A nanobody against a charged helix on a BON domain protein

How does a binder grip a surface made mostly of charged and polar side chains? Such groups are comfortable in water, and covering them carries a cost unless the binder offers suitable partners. That is the problem at this site on a BON domain-containing protein from Deinococcus psychrotolerans, a largely helical patch of arginines, aspartates, glutamines and serines with a few greasy side chains among them.

The target sequence is: MPMGVVASVSDGWLTLSGQVEWQYQRNAAYNSVRFLSGAKNFTNLITLVSKPTSDDVQGRIQSALVRSAYVDASNITVNVKGDTVTLTGNVRSYMERDVIENAAWAAPGVLNVNDNVTVLD

The starting nanobody is: QVQLQESGGGLVQAGGSLRLSCAASGSVTSIDVMGWYRQAPGKEREFVATILGEVRPAYADSVKGRFTISRDNAKNTVYLQMNSLKPEDTAVYYCAVEIEVPGYPGVYEKYWGQGTQVTVSS

Predicted structure:
Amino acid sequence: MPMGVVASVSDGWLTLSGQVEWQYQRNAAYNSVRFLSGAKNFTNLITLVSKPTSDDVQGRIQSALVRSAYVDASNITVNVKGDTVTLTGNVRSYMERDVIENAAWAAPGVLNVNDNVTVLD
Amino acid sequence: QVQLQESGGGLVQAGGSLRLSCAASGSVTSIDVMGWYRQAPGKEREFVATILGEVRPAYADSVKGRFTISRDNAKNTVYLQMNSLKPEDTAVYYCAVEIEVPGYPGVYEKYWGQGTQVTVSS
């Protein structure tokens, strides 16, 4: 069962807790309570719950690559098997390879990245 | 708040071609990428292609060289030209869009169409 967000106050501490699917929901929960508080301190214990499927993970990574101004996604192959992403292809710089690898790590549910992308001189 | 309508599916012989369309309506000014996915009977939905704007596509390996994604931003419509079709391309094809959440750069929500059936007979 997904958990909603709960705000509590104890001894001047405002604590947010619960589960959300996205970072923006976590931030929105904080923003909704920060103006109501006379609390001296804040703790945000909201956790993120990932709900990826393997087919959606590949698509999200490919979309992230086409969004990047630093990467030509047409030369990159993304293969997703379970929680592991394998990247192959070629790029012109180590910065581009880092961008590609970071896009894979950022996808929900990814636990391993095999970065086989080659850097061409 | 965005609605997606696929069309262009049908029955075709192996080696044939089909062109899928997906028109977006509603809150369309925030659409970032548009793409295509497919789900064969008894299988998980899989990525097919995505495109940013009208010129930055990416494809699954299984369709590279046979399928071409394109997009008409003025009509908020994405297309999939499918050539050299094989029986293993038989699936329900889904349109999807990703929309950046206002105030949260880098966060994208995905919206799905209802799908259109493509059947390739041998």

Residues are numbered sequentially along each chain, without an antibody numbering scheme. Every structure here is a computer model, and every effect on binding is predicted from such models rather than measured. Each candidate is made from the best design so far and compared with it.

What happens with Y59F/E109Q? The binder's Y59, in CDR2, only grazes target Q62, and its E109, in CDR3, has no steady partner. The pair is expected to reduce affinity and is dropped. No reliable binding pose emerges, and the sparse original contacts do not explain why.

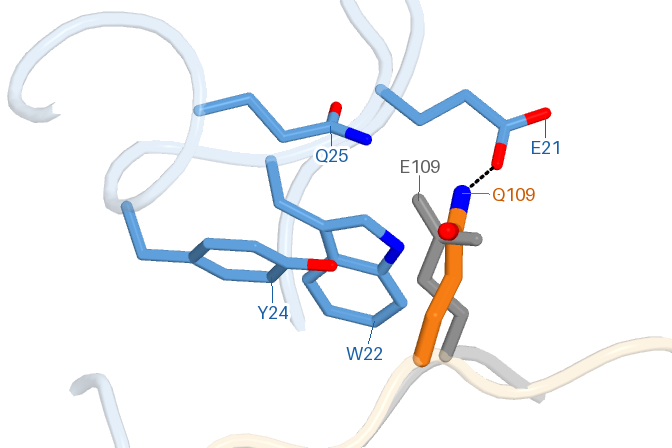
E109Q near target W22, Y24 and Q25, with the old side chain in gray, the new one in orange and target residues in blue. Only one of the repeated predictions is pictured each time, with dashes for its possible hydrogen bonds; the text goes by what most predictions agree on, which may be fewer bonds.

How does Y108D fare? In CDR3, Y108 rests against target R67 while its backbone hydrogen bonds to target R60. This mutation is expected to reduce affinity sharply, and the complex cannot be modelled with confidence. An acid might seem a natural partner for arginine, but the tyrosine's broad ring probably offers a surface that a short carboxylate cannot replace.

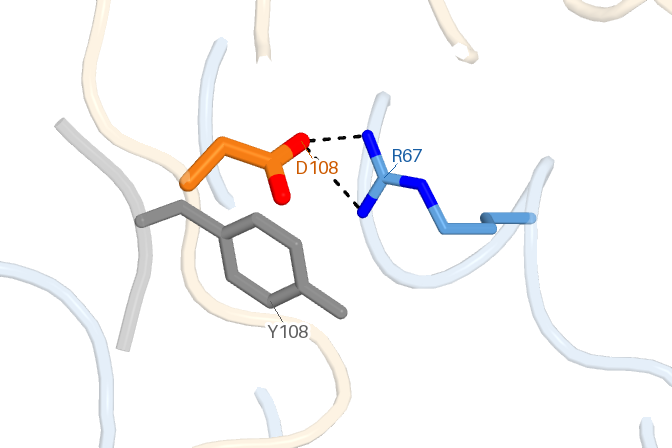
Y108D beside target R67.

What about V101W/Y108E? The binder's V101, also in CDR3, leans on target Y24, while Y108 covers target R67. A large loss of affinity is expected, with no dependable pose. The longer acid still lacks a ring and the tryptophan may crowd Y24, but the two effects cannot be separated.

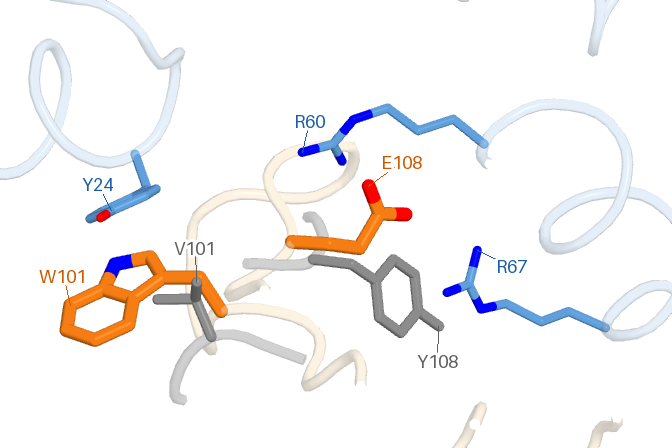
V101W/Y108E with target Y24, R60 and R67.

What does E98A/Y108G do? Like Y108, the CDR3 residue E98 engages target R67, in its case through a salt bridge, and it also hydrogen bonds to target S63. The pair is expected to reduce affinity greatly. The binder finds no convincing placement, plausibly because R67 loses a countercharge and an aromatic neighbor at once.

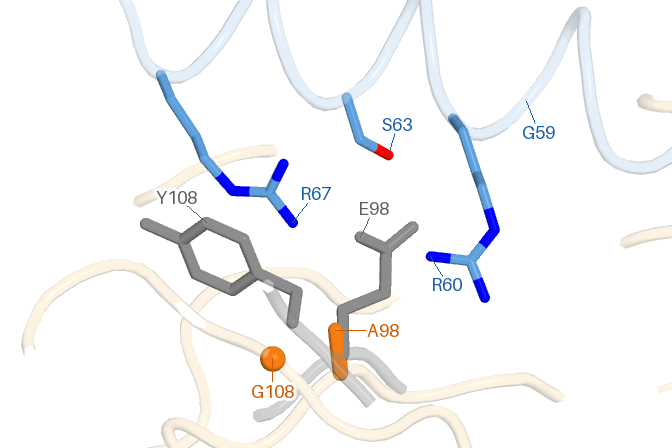
E98A/Y108G with target G59, R60, S63 and R67.

And E98D/V101T? This shortens the acid that reaches target S63 and R67, and adds a hydroxyl to the side chain touching target Y24. Affinity is expected to fall steeply, and the pose is uncertain. Aspartate may not reach both partners, or threonine may suit the target's ring less well than valine.

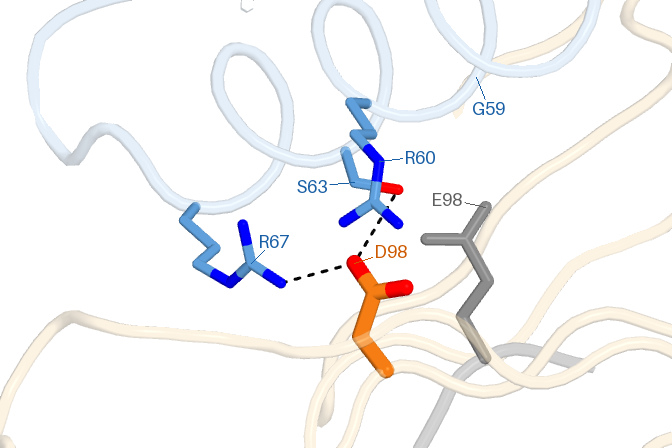
E98D with target G59, R60, S63 and R67.

How does the site respond to Y108R/E109K? The binder's tyrosine contacts target R60 and R67, while the glutamate has no regular contact. This candidate is expected to reduce affinity substantially and gives no trustworthy pose. Added positive charge near the target's arginines is a likely problem, on top of losing the ring.

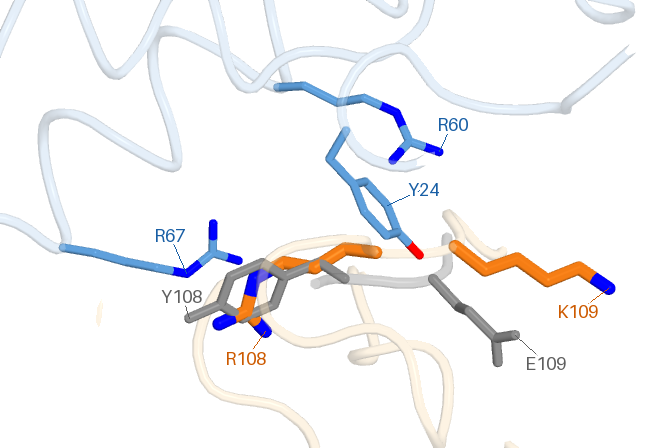
Y108R/E109K with target Y24, R60 and R67.

What comes of R56D? The binder's R56, in CDR2, hydrogen bonds to the backbone of target V66 and S68, at the end of the helix. The expected result is a large reduction in affinity, with no settled pose. Backbone carbonyls need hydrogen bond donors, which arginine supplies on a long arm and aspartate lacks. The starting design is still the best design so far.

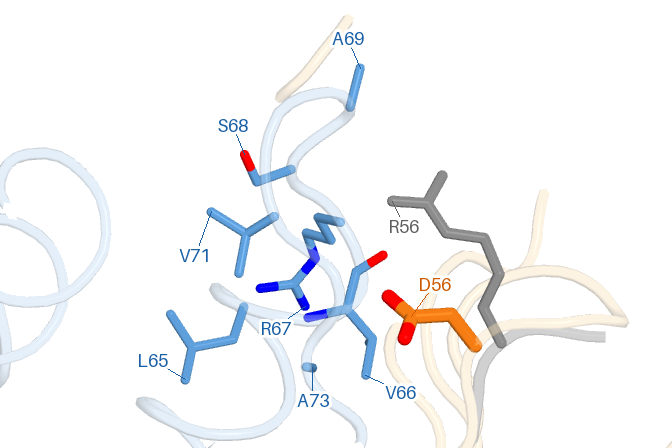
R56D near target V66, R67, S68 and A69.

What about I31R? The binder's I31 sits in CDR1 and makes no lasting contact with the target. This mutation is expected to enhance affinity greatly, and it is carried forward. The arginine finds no steady partner either, and the neighboring binder residue D32 actually loses its salt bridge to target R67. The contacts do not explain the gain, though an indirect effect on the loop is possible.

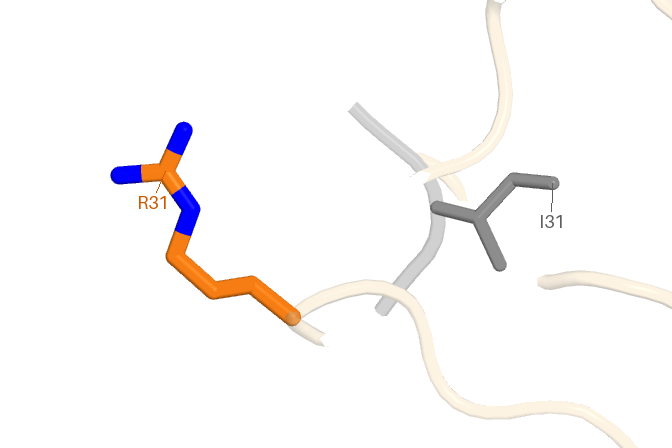
I31R, with no target residue close enough to be drawn.

How does P57A/V101M fare? In CDR2, P57 just brushes target V66, while V101 lies against target Y24. The pair is expected to enhance affinity, and both mutations join I31R in the best design so far. Alanine still only brushes V66, and methionine lightly touches target W22 and Y24. A flexible side chain may settle more easily beside those rings, or removing proline may relax CDR2, but neither mutation is tested alone.

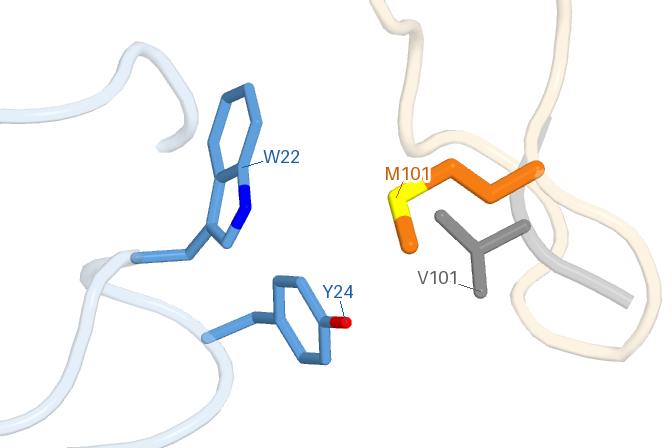
V101M beside target W22 and Y24.

What is the effect of V33Y/E109N? The CDR1 residue V33 nestles against target S63 and R67, and E109 now makes glancing contact with target R60. This combination is expected to reduce affinity severely, and no clear pose is found. Tyrosine may be too large for a spot so close to the helix, although the asparagine could contribute.

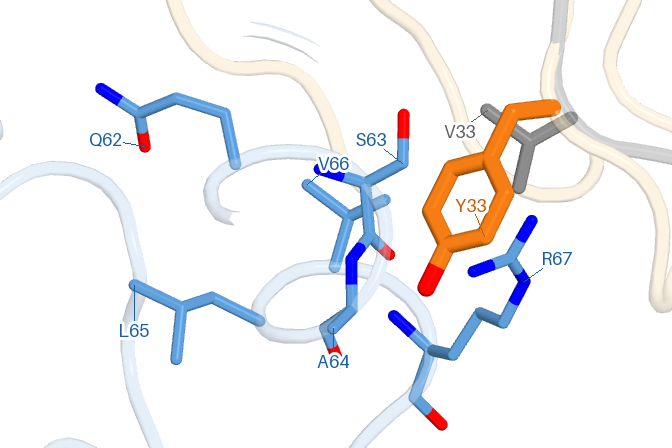
V33Y against target Q62, S63, V66 and R67.

What follows from R56G/Y108W? The binder's R56 now rests on target V66 as well as bonding to the target backbone, and Y108 still meets target R60 and R67. A steep drop in affinity is expected, without a credible pose. Glycine gives up everything the arginine side chain supplied, so this says little about tryptophan by itself.

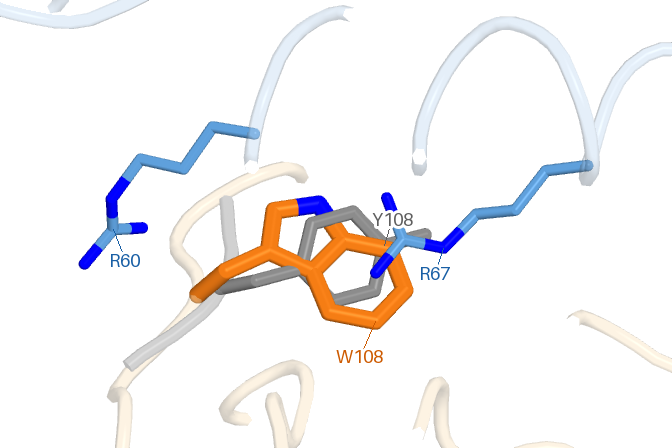
Y108W with target R60 and R67.

What does A58N do? The binder's A58, in CDR2, sits against target Q62. The mutation is expected to reduce affinity markedly. Yet the asparagine hydrogen bonds to Q62 and touches target V66, while binder V33 also reaches V66 and binder K64 bonds to the backbone of target S74. These additions do not account for the loss. Perhaps fitting a larger, polar group here costs more than its hydrogen bond returns.

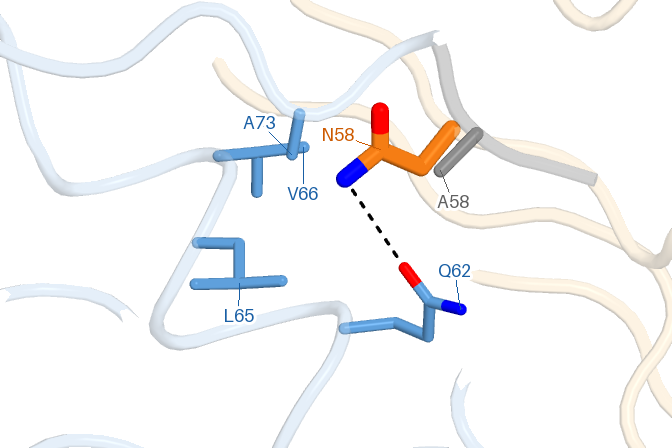
A58N with target Q62, L65, V66 and A73.

What about R31A/A57P? The binder's R31 has no steady partner, and A57 only skims target V66. This candidate is expected to reduce affinity strongly, and its pose is unresolved. Proline was present when I31R first helped, so losing the arginine is the likelier cause, though the paired change cannot prove it.

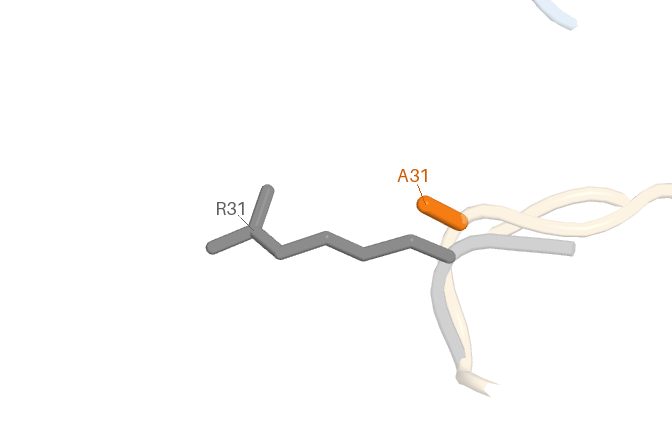
R31A, with no target residue near enough to show.

How does R56I/Y104V fare? Binder R56 holds the end of the target helix around V66 and S68, and the CDR3 residue Y104 lies against target Y24. Affinity is expected to suffer heavily, and the model cannot place the binder reliably. Isoleucine's side chain cannot donate hydrogen bonds and valine has no ring to offer Y24, so either could be responsible.

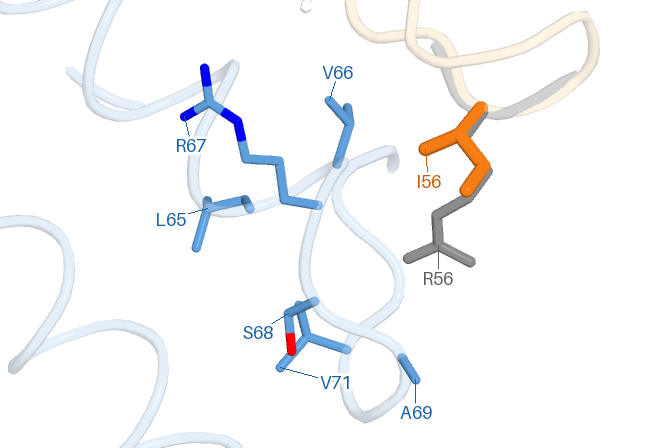
R56I near target V66, R67, S68 and A69.

What happens with Y108W/K110Y? Besides the Y108 contacts with target R60 and R67, this affects the CDR3 residue K110, which forms a salt bridge with target D56 and lies against the like-charged R60. The pair is expected to reduce affinity by a wide margin. Tryptophan keeps the old contacts, and the new tyrosine rests on R60 and bonds to its backbone, but the lysine's salt bridge is gone. In the binder's framework, R45 switches its salt bridge from target D55 to D56, and Y37 loses D55. Binder V33 also loses target S63, suggesting that the bulkier pair shifts the whole fit.

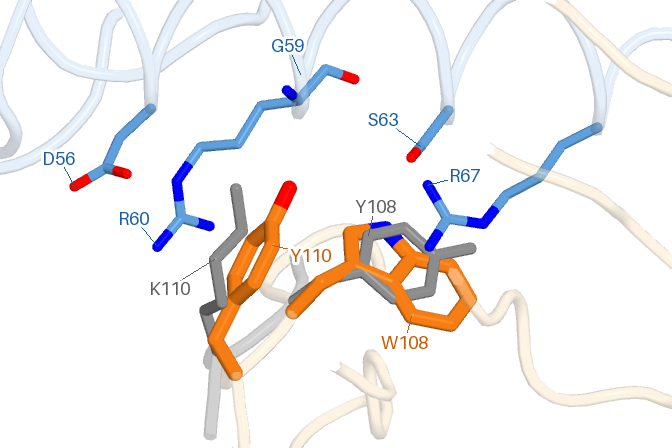
Y108W/K110Y with target D56, R60, S63 and R67.

And Y104K/Y108L? These binder tyrosines lie against target Y24 and R67, respectively. The candidate is expected to reduce affinity considerably, with no well-defined pose. Both rings go at once, but the result fits the idea that position 108 needs more than a merely hydrophobic side chain.

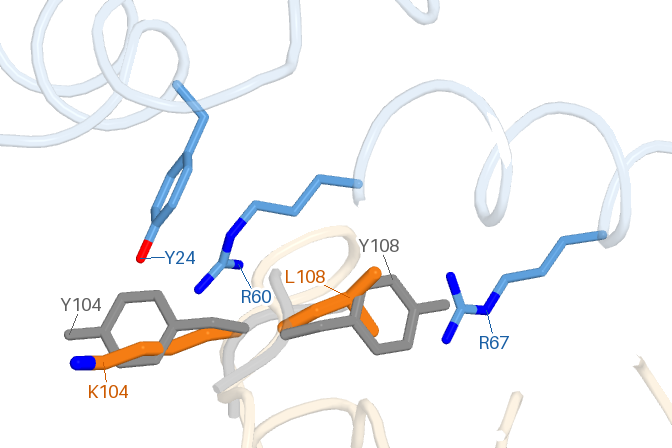
Y104K/Y108L with target Y24, R60 and R67.

What does L52K do? In CDR2, L52 covers target V66 and R67. A large reduction in affinity is expected, so the leucine stays. Lysine keeps contact with R67 but loses V66, even as binder V33 reaches V66 and binder R56 gains a hydrogen bond to the backbone of R67. Trading a hydrophobic contact for a positive charge beside arginine is the likely cost.

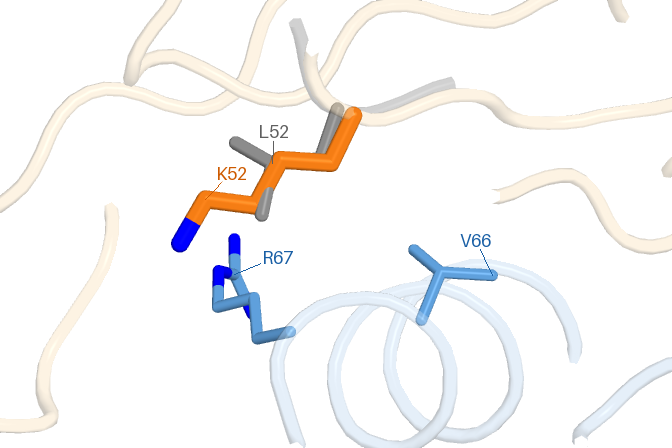
L52K beside target V66 and R67.

What about L52F/Y59F? Binder L52 lies across target V66 and R67, and binder Y59 is only just in touch with target Q62. The pair is expected to enhance affinity, and both mutations are kept. F52 holds both of leucine's contacts, and F59 still grazes Q62. Binder V33 and R56 gain the same contacts as with L52K, so those alone cannot explain the improvement. A ring at 52 plausibly suits both valine and arginine, but its share cannot be separated from that of Y59F.

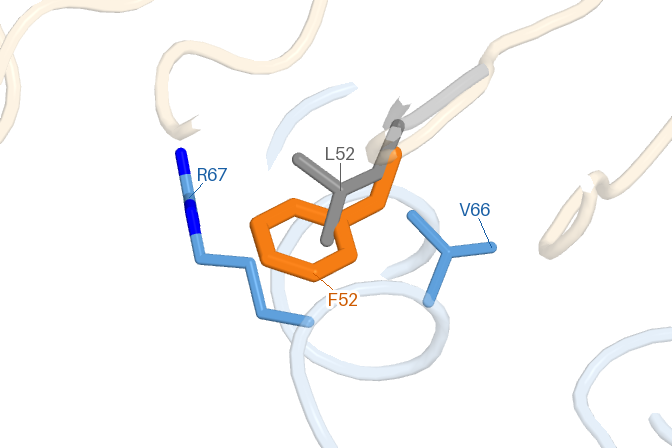
L52F beside target V66 and R67.

The best design overall carries I31R/L52F/P57A/Y59F/V101M. It has a confidently modelled interface and is expected to bind much more tightly than the starting nanobody.

Its sequence is: QVQLQESGGGLVQAGGSLRLSCAASGSVTSRDVMGWYRQAPGKEREFVATIFGEVRAAFADSVKGRFTISRDNAKNTVYLQMNSLKPEDTAVYYCAVEIEMPGYPGVYEKYWGQGTQVTVSS

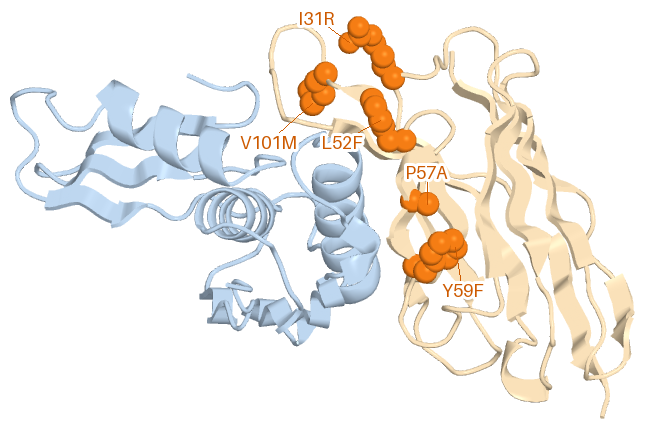
The final complex, with the target in pale blue, the binder in pale orange and the side chains that differ from the start as orange spheres.

The predictions favor a binder that surrounds target S63, V66 and R67 with well-fitted side chains. That means glutamate at 98 for S63 and R67, tyrosine at 108 against R67, a compact valine at 33, and an uncharged hydrophobic residue at 52, with phenylalanine in the best design. Position 56 appears to need a long hydrogen bond donor for the target backbone, and 58 does better as alanine than as asparagine. Arginine is favored at 31 for reasons the contacts do not reveal.

Around this center, binder K110 pairs with target D56, and binder Y104 and V107 lie against target Y24. The binder's Y37, R45, F47 and T50 line the helix, while its D61 bonds to target T77. Those last positions, like V107, are never varied, so their importance is inferred from contacts alone.

The predictions argue against adding positive charge beside the target's arginines, replacing the ring at 108 with an acid, or putting bulk where small residues already sit close to the helix. They also caution against valuing a new hydrogen bond for its own sake, since a candidate can gain one and still be expected to bind less well.